# Substitutions in a nanobody modelled against BTBD19

An arginine on a helix marked the site on human BTB/POZ domain-containing protein 19 (BTBD19), offering a nanobody both a long side chain to lie against and a backbone to hydrogen-bond with. All structures and binding effects described here were computed, and none was measured.

Target sequence: MEPLGLVVHGKAEPFSAALRSLVNNPRYSDVCFVVGQERQEVFAHRCLLACRCNFFQRLLGTEPGPGVPSPVVLSTVPTEAFLAVLEFLYTNSVKLYRHSVLEVLTAAVEYGLEELRELCLQFVVKVLDVDLVCEALQVAVTFGLGQLQERCVAFIEAHSQEALRTRGFLELSAAALLPLLRSDKLCVDEAELVRAARSWARVGAAVLERPVAEVAAPVVKELRLALLAPAELSALEEQNRQEPLIPVEQIVEAWKCHALRRGDEARGAPCRRRRGTLPREHHRFLDLSFK

Starting nanobody sequence: EVQLVESGGGLVQAGGSLRLFCAASGFTVSSNYMAWLRQAPGKRREWVALIYSGGSTDYADSVKDRFTISRDNAKNTVSLQMNSLKPEDTAIYFCAKRGYKFTYGTYDYWGQGTQVTVSS

This is the structural model for those sequences.
């Protein structure tokens, strides 16, 4: 019989452009955020935020408070990332960039924006490279993003020497560094890995105003000192005397492996070779038992 | 002590070129993420270009294919080659060091800026 009605659509681009023009626009705004370390003012519209985001619904409440509204302070999100979130909430779309996507992802997780989070994750994986991977790993560990963590670890395993030399590596938390140090697939020699761990701990020590040894304590057991040659262990002992990094007991266990010359019985700490382990003469004692 | 000093700004005609320099002290440029930002009159400071510690680069859409960020590790400097300049590029340009709070990356140091003016 007769049709019940017809859904008709206006042009999508002019509609989206109109809403985009309201992003950070004081026109019709009813909330002001103070964003980031620079305390940048960002104007927004409560109805768009609250209807699109439960975090903002709760943060802003259902009714304005009495009197003149106070600015809402969001000190931990960079302005660029916050504006990207607003654009997504207003228009259901946003352009993502490699330089800012991790901050947008962090905001999406913290604000409970599941779709934006997934879009950011797909973009991170697509643009992942040696310069981004350690920062991406840290975000993955901080927020428990298991698939991203696995992808970052795999990338670092394939590009180990380059990744360990990045600024992002030096800024990893102990929790983010541990999956790397536990990996048999790292394409780096243990002597270089010890040097990388010392560099990492020095940065942490400077930032946290704590001794290098205290910063390194959560991770140093994962260093496989039995793989080092005697000359390398001796050099490590001298460096450790000048700048303590590794407990003396761990170095002693590595010396015991050399002195006892026992493959399986001489192992006191992890001594399984990594993909990048360079051969040393004593490794033949380690191989007799297992490889 | 961290210091960043920009230079090379000036007046240039539209379509022209200019090269900005940033001399850094108190840290190593090649071990850090370095950026150029700009601020036009009455507008917010905006990101222009970034060079990562590993040497890869990113650019804002408005300057892509016209600007090139680079560094000289021996001189500990960052530079910005600006070609095909437009009046919209008129701004104070700042060299900045990106902060290493990986989750909430922000710039923690930048210089006083150098003025670039592009006449039509």
């Amino acid at each position: 019989m007769e049709p019940l009605g017809l859904v008709v659509h206006g042009k999508a681009e002019p509609f989206s452009a109109a809403l985009r023009s309201l992003v950070n626009n004081p026109r019709y705004s009813d909330v002001c955020f103070v964003v980031g370390q620079e305390r940048q003012e960002v104007f927004a519209h409560r109805c768009l935020l609250a209807c699109r985001c439960n975090f903002f619904q709760r943060l802003l409440g259902t009714e304005p408070g009495p009197g003149v509204p106070s600015p809402v302070v969001l000190s931990t999100v960079p302005t660029e990332a916050f504006l990207a979130v607003l654009e997504f909430l207003y228009t259901n779309s946003v352009k993502l960039y490699r330089h800012s996507v991790l901050e947008v992802l962090t905001a999406a997780v913290e604000y409970g924006l599941e779709e934006l989070r997934e879009l950011c994750l797909q973009f991170v994986v697509k643009v992942l490279d040696v310069d981004l991977v350690c920062e991406a790993l840290q975000v993955a560990v901080t927020f428990g993003l298991g698939q991203l963590q696995e992808r970052c670890v795999a990338f670092i395993e394939a590009h180990s020497q380059e990744a360990l030399r990045t600024r992002g590596f030096l800024e990893l938390s102990a929790a983010a560094l541990l999956p790397l140090l536990r990996s048999d697939k790292l394409c780096v020699d243990e002597a270089e890995l010890v040097r990388a761990a010392r560099s990492w701990a020095r940065v942490g020590a400077a930032v946290l105003e704590r001794p290098v040894a205290e910063v390194a304590a959560p991770v140093v057991k994962e260093l496989r000192l039995a793989l080092l040659a005697p000359a390398e262990l001796s050099a490590l002992e001298e460096q450790n005397r000048q700048e303590p990094l590794i407990p003396v007991e761990q170095i002693v266990e590595a010396w015991k492996c050399h002195a006892l010359r026992r493959g399986d019985e001489a192992r006191g700490a992890p001594c399984r070779r990594r993909r990048g382990t360079l051969p040393r003469e004593h490794h033949r004692f380690l191989d007799l038992s297992f490889k | 002590e961290v210091q960043l000093v920009e230079s090379g700004g000036g007046l240039v005609q539209a379509g022209g070129s200019l090269r900005l320099f940033c001399a850094a002290s108190g840290f190593t440029v090649s071990s850090n993420y370095m950026a150029w930002l700009r601020q036009a009159p009455g507008k917010r400071r905006e990101w222009v270009a970034l060079i990562y510690s590993g040497g890869s680069t990113d650019y804002a859409d408005s300057v892509k294919d016209r600007f090139t960020i680079s560094r000289d590790n021996a001189k500990n400097t960052v530079s910005l080659q600006m070609n095909s300049l437009k009046p919209e590029d008129t701004a104070i340009y700042f060299c900045a060091k990106r902060g290493y709070k990986f989750t909430y990356g922000t710039y923690d140091y930048w210089g006083q800026g150098t003025q670039v003016t592009v006449s039509s």

Residues are numbered sequentially along each chain, not by an antibody scheme. The arginine, target R167, initially met Y33, S53 and Y100 of the binder's three binding loops (CDR1, CDR2 and CDR3). CDR2 also engaged target R98 and D131, while the framework reached target K95, Y97 and H99. Each candidate was made from and compared with the working design, the best up to that point.

## K101→N, T103→R and Y109→H

In CDR3, binder K101 grazed target E171, while T103 and Y109 had no lasting contact. Predicted binding was about the same, and the starting sequence remained the working design.

N101 formed a backbone hydrogen bond to target E171. R103 made a salt bridge with target E103, lay against P78 and bonded to the backbone of T76. These plausible contacts brought no net gain.

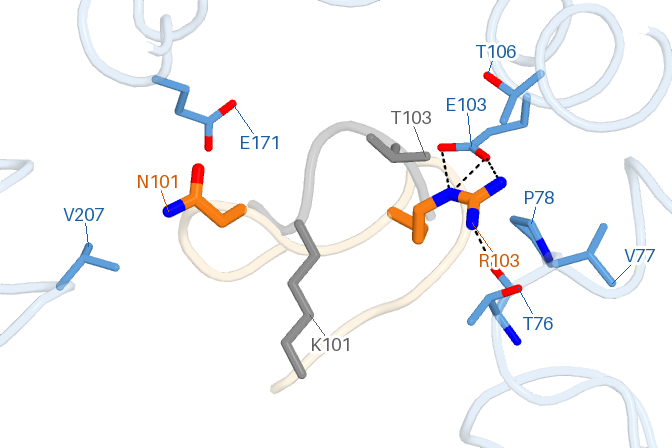
Binder T103→R and K101→N near target P78, E103 and E171, with the old binder laid onto the new pose, old side chains gray, new ones orange and target residues blue. Only one of the repeated predictions is pictured each time, with dashes for its possible hydrogen bonds; the text goes by what most predictions agree on, which may be fewer bonds.

## K101→Y

Binder K101, in marginal contact with target E171, was replaced on its own. The modelled interaction got stronger, and this candidate became the working design.

Y101 rested against target E171 and V207 and made a backbone hydrogen bond to E171, while binder Y100 gained contact with target L170. Asparagine had supplied that hydrogen bond too, so the benefit probably came from the ring covering the valine and the nonpolar stem of the glutamate.

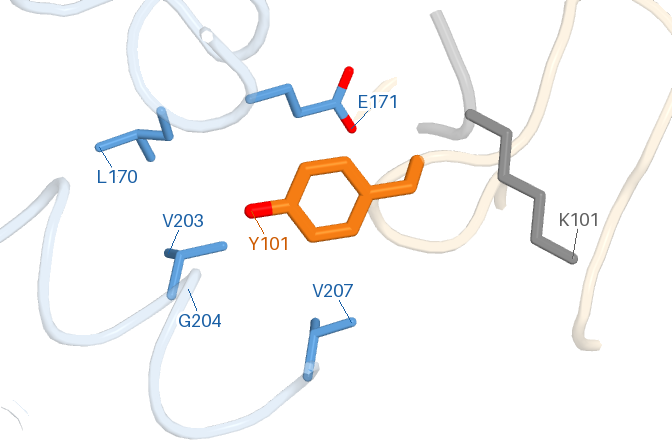
Binder K101→Y with target L170, E171, V203 and V207.

## Y33→S, S56→Y and Y104→V

Binder Y33 in CDR1 hydrogen-bonded to target E135 and lay against R167. S56 in CDR2 bonded to target R98 and D131, and Y104 in CDR3 to target E80 and H99. Predicted binding was far weaker, and the candidate was dropped.

The complex could not be modelled reliably, leaving no new contacts to interpret. Removing two rings or crowding the serine's polar site could have been responsible.

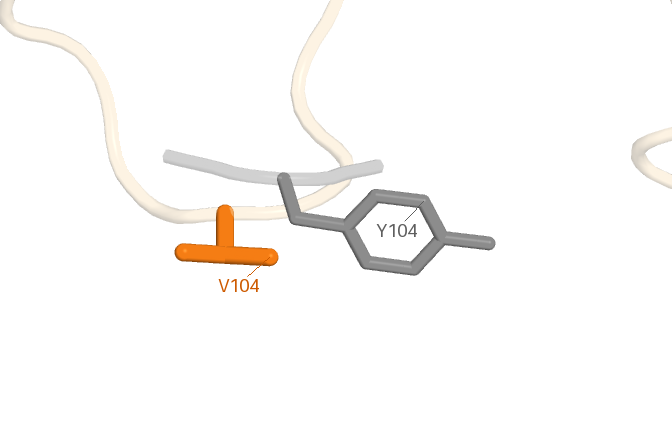
Binder Y104→V, with the old binder laid onto the new pose and no target residue near enough to draw.

## G54→H and T103→I

Binder G54 in CDR2 made a backbone hydrogen bond to target D131, and T103 brushed target E103. The pair was predicted to weaken binding greatly and was not kept.

H54 preserved the bond and pressed against target V130 and D131, while I103 only skimmed target T76. Binder Y33 traded its bond to target E135 for bonds to the target backbone, and Y100 lost target L170. This suggested an unfavorable shift of the interface, attributable to neither substitution alone.

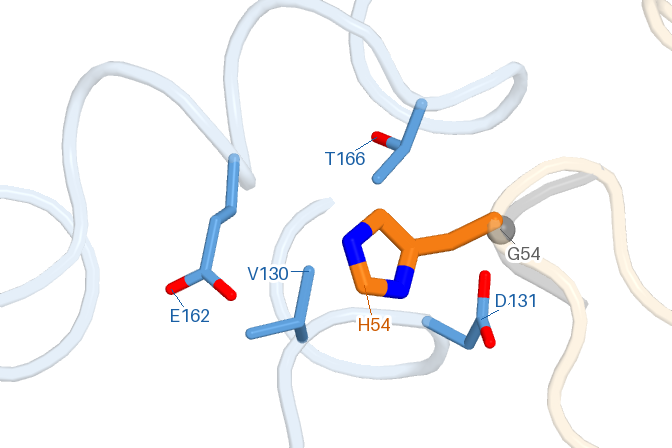
Binder G54→H with target V130, D131, E162 and T166.

## F102→S, T103→R and Y109→H

Of these binder CDR3 residues, only T103 reached the target, lightly touching E103. The modelled interaction got slightly stronger, and all three substitutions entered the working design.

R103 formed a salt bridge with target E103, while S102 and H109 made no persistent contact. Charge pairing was a plausible cause, although it was not isolated and had brought no gain alongside K101→N.

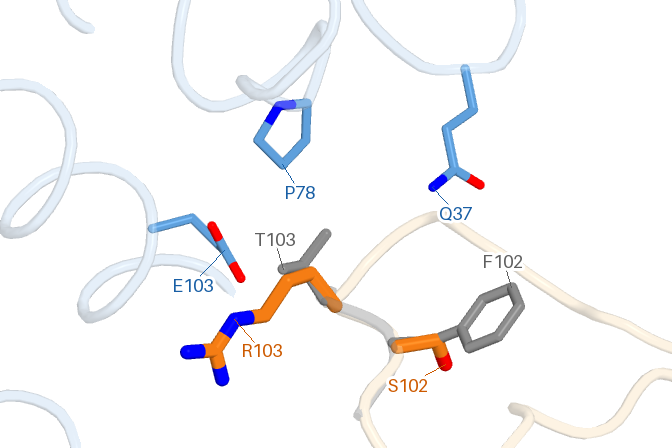
Binder T103→R and F102→S with target Q37, P78 and E103.

## S31→D and Y104→F

Binder S31 in CDR1 grazed target R167. Y104 hydrogen-bonded to target E80 and H99 and also lay against S100. Predicted binding was essentially unchanged, so the working design stood.

D31 stayed at the fringe of target R167, and F104 remained against H99 and S100 without the hydrogen bonds. Binder Y33 lost target E135, but new bonds from binder R44 and T106 to target Q40 and Q37, respectively, may have compensated.

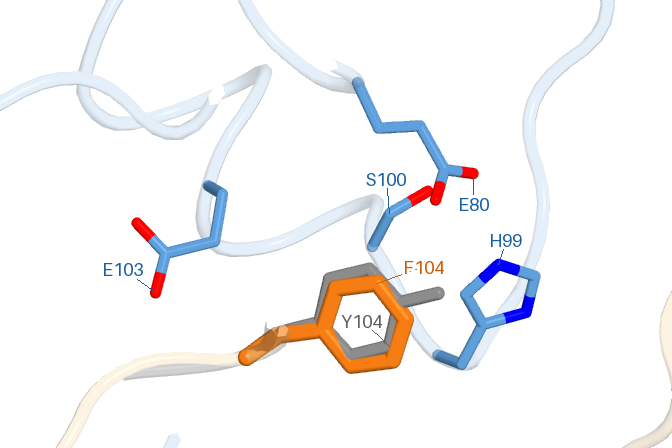
Binder Y104→F with target E80, H99, S100 and E103.

## S31→D, K97→A and T106→K

Binder S31 lay at the edge of target R167. In CDR3, K97 had no stable contact and T106 rested on target Q37. Together the substitutions were predicted to weaken binding, and they were discarded.

D31 made a backbone hydrogen bond to target R167, K106 bonded to target Q37, and A97 remained unengaged. Losses elsewhere may have outweighed these gains: binder Y33 and S53 no longer packed against target E135 and R167, respectively, and binder G55 lost its backbone bond to target D131.

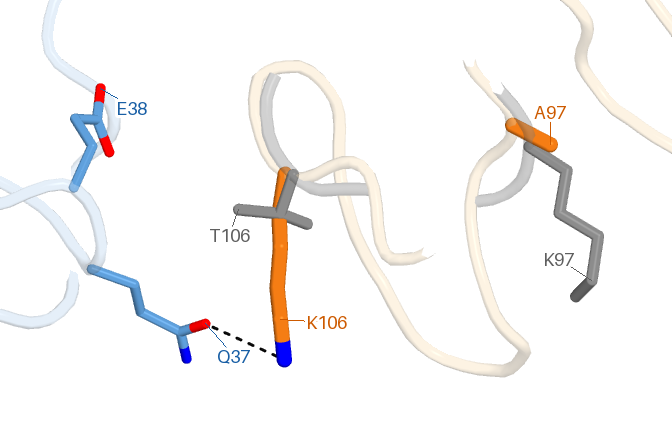
Binder T106→K and K97→A with target Q37 and E38.

## S31→D and Y107→F

Binder S31 touched target R167 only lightly, and Y107 in CDR3 had no regular partner. The modelled interaction got weaker, and neither substitution was retained.

Neither new side chain added a contact. Binder G55 again lost its bond to target D131, R44 left target Q40, and Y104 lost its bond to target E80, although Y33 and Y104 gained bonds to the target backbone. The effect appeared to be indirect.

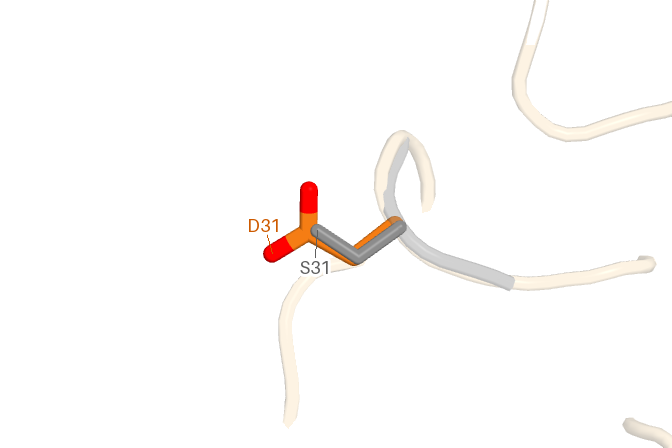
Binder S31→D, with no target residue close enough to draw.

## S31→D and S102→F

Binder S31 skimmed target R167, while S102, here returned to its original phenylalanine, made no lasting contact. Predicted binding was slightly stronger, and both substitutions were carried forward.

D31 still only grazed target R167, and F102 found no partner. The contacts did not explain the gain.

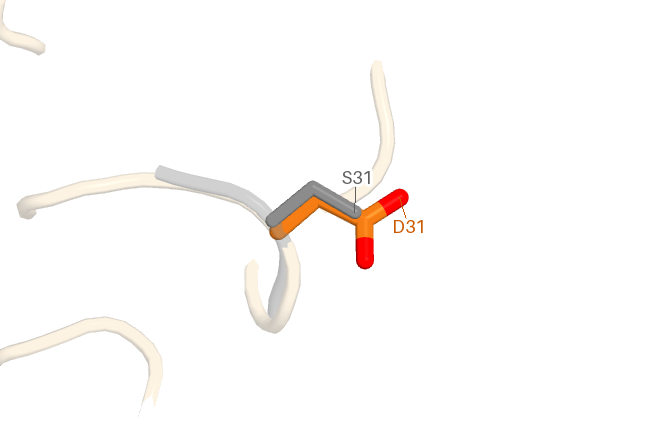
Binder S31→D, with no target residue within drawing range.

## F102→S and Y104→W

Binder F102 had no consistent contact, and Y104 now only brushed target P78 and E103. The modelled interaction stayed about as strong, and the working design was left as it was.

W104 lay against target P78, H99 and E103 and hydrogen-bonded to E80 and, through its backbone, E103. S102 remained unengaged. The larger ring may have added little, or the serine may have offset it.

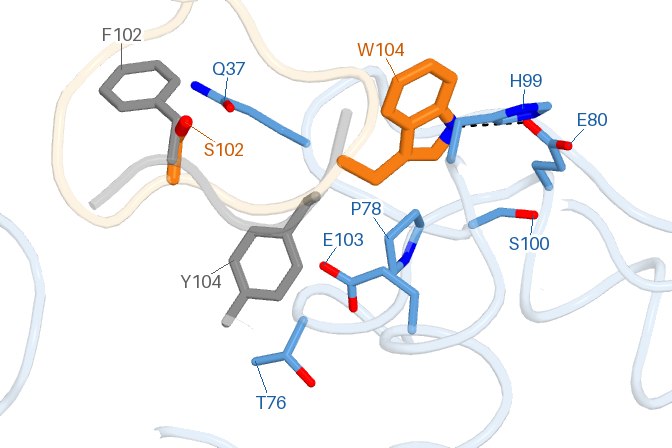
Binder Y104→W and F102→S with target P78, E80, H99 and E103.

## R103→Y

In the working design, binder R103 made only glancing contact with target P78, E103 and T106. Tyrosine was predicted to weaken binding, so arginine stayed.

Y103 settled against target P78 and E103 and bonded to the backbone of T76, but binder Y101 lost target V203 and R44 lost target Q40. A positive charge near target E103 may have been worth more than the added packing, or the ring may have displaced the loop.

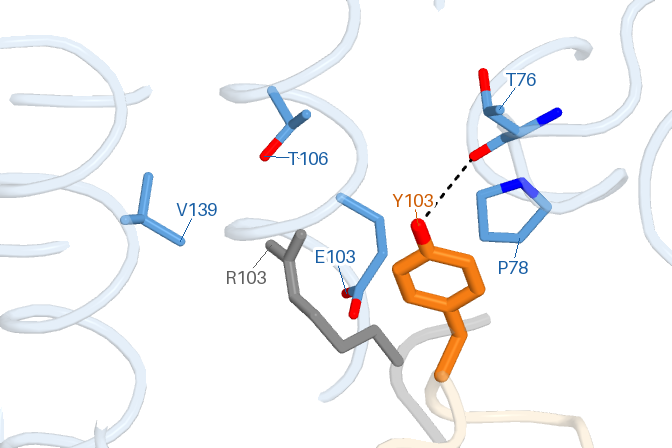
Binder R103→Y with target T76, P78, E103 and T106.

## G54→Y

Binder G54 held target D131 through a backbone hydrogen bond. Predicted binding hardly changed, and glycine was retained.

Y54 kept that bond and reached target V130 and E162. The position evidently had room for a ring, so bulk alone was unlikely to explain the earlier result with G54→H and T103→I.

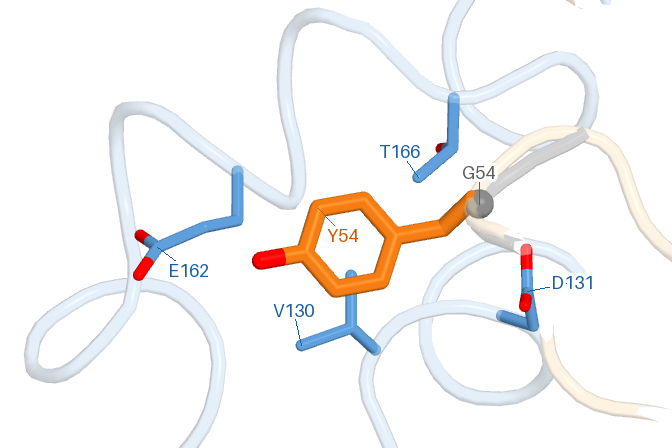
Binder G54→Y with target V130, D131, E162 and T166.

## Y101→S

Binder Y101 covered target E171, V203 and V207 and made a backbone hydrogen bond to E171. With serine, the modelled interaction got far weaker, and the candidate was rejected.

S101 held no stable contact, and binder G55 and D58 lost their contacts with target D131 and H99, respectively. This single substitution suggested that the ring anchored CDR3 on the nonpolar patch and helped seat the rest of the nanobody.

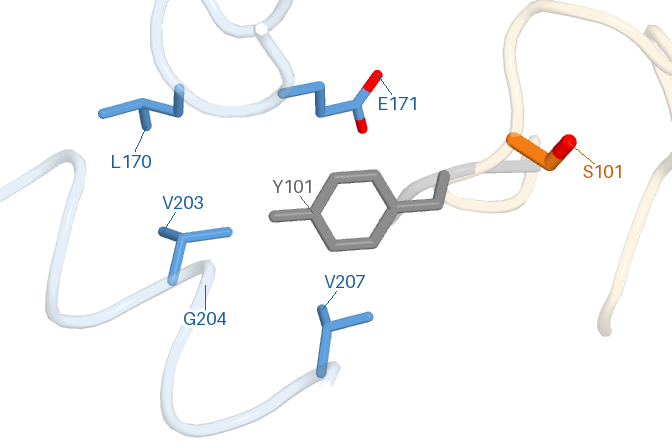
Binder Y101→S with target L170, E171, V203 and V207.

## D31→S, L50→Y and Y101→S

Binder D31 grazed target R167, L50 in CDR2 brushed target H99, and Y101 lay across target E171, V203 and V207. Predicted binding was far weaker, and none of the substitutions was kept.

S31 made a backbone hydrogen bond to target R167 and Y50 rested on target H99, but S101 only skimmed target E103. Loss of the Y101 ring probably dominated, given its large effect alone.

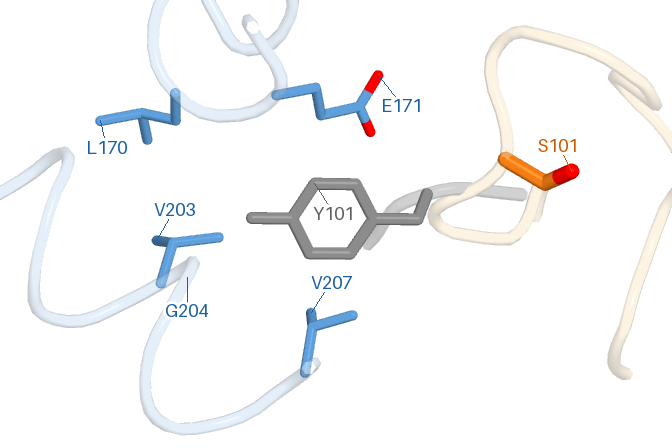
Binder Y101→S beside target E171, V203, G204 and V207.

## The resulting design and what the site favors

The best design carried S31→D, K101→Y, T103→R and Y109→H. Its predicted binding was far stronger than that of the starting nanobody, and its interface was modelled with confidence.

Final sequence: EVQLVESGGGLVQAGGSLRLFCAASGFTVSDNYMAWLRQAPGKRREWVALIYSGGSTDYADSVKDRFTISRDNAKNTVSLQMNSLKPEDTAIYFCAKRGYYFRYGTYDHWGQGTQVTVSS

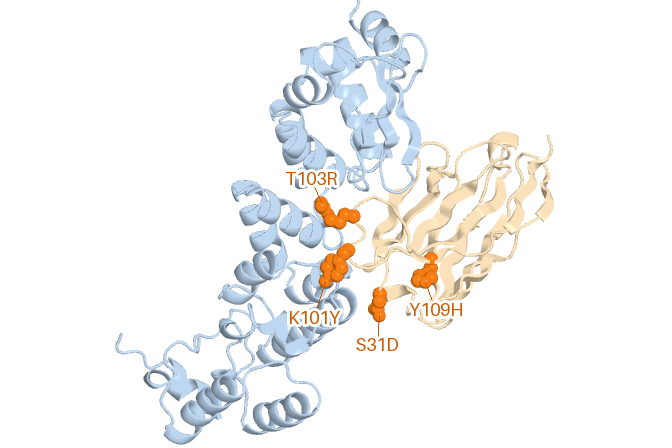
The whole final complex, with the target pale blue, the binder pale orange and side chains that differ from the start as orange spheres.

The predictions most clearly favored tyrosine at binder position 101, which joined Y100 in covering target L170, E171, V203 and V207. They also preferred arginine to tyrosine at binder position 103, near target E103, although its salt bridge did not persist. Evidence for binder D31 and H109 came only from combined substitutions.

The remaining modelled interface rested on residues never varied alone. Binder Y33 lay against target E135 and R167, and binder R98 paired with E135. The CDR2 backbone and the small, polar S56 bonded to target D131 and R98, while the acidic binder residues D58 and D61 paired with target R98 and K95, respectively.

Overall, the predictions favored preserving this polar network, with an aromatic ring at binder position 101 and a positive side chain at 103. They disfavored serine at 101 and the combinations Y33→S with S56→Y and Y104→V, or G54→H with T103→I. Larger rings at binder positions 54 and 104 added contacts without any evident gain in predicted binding.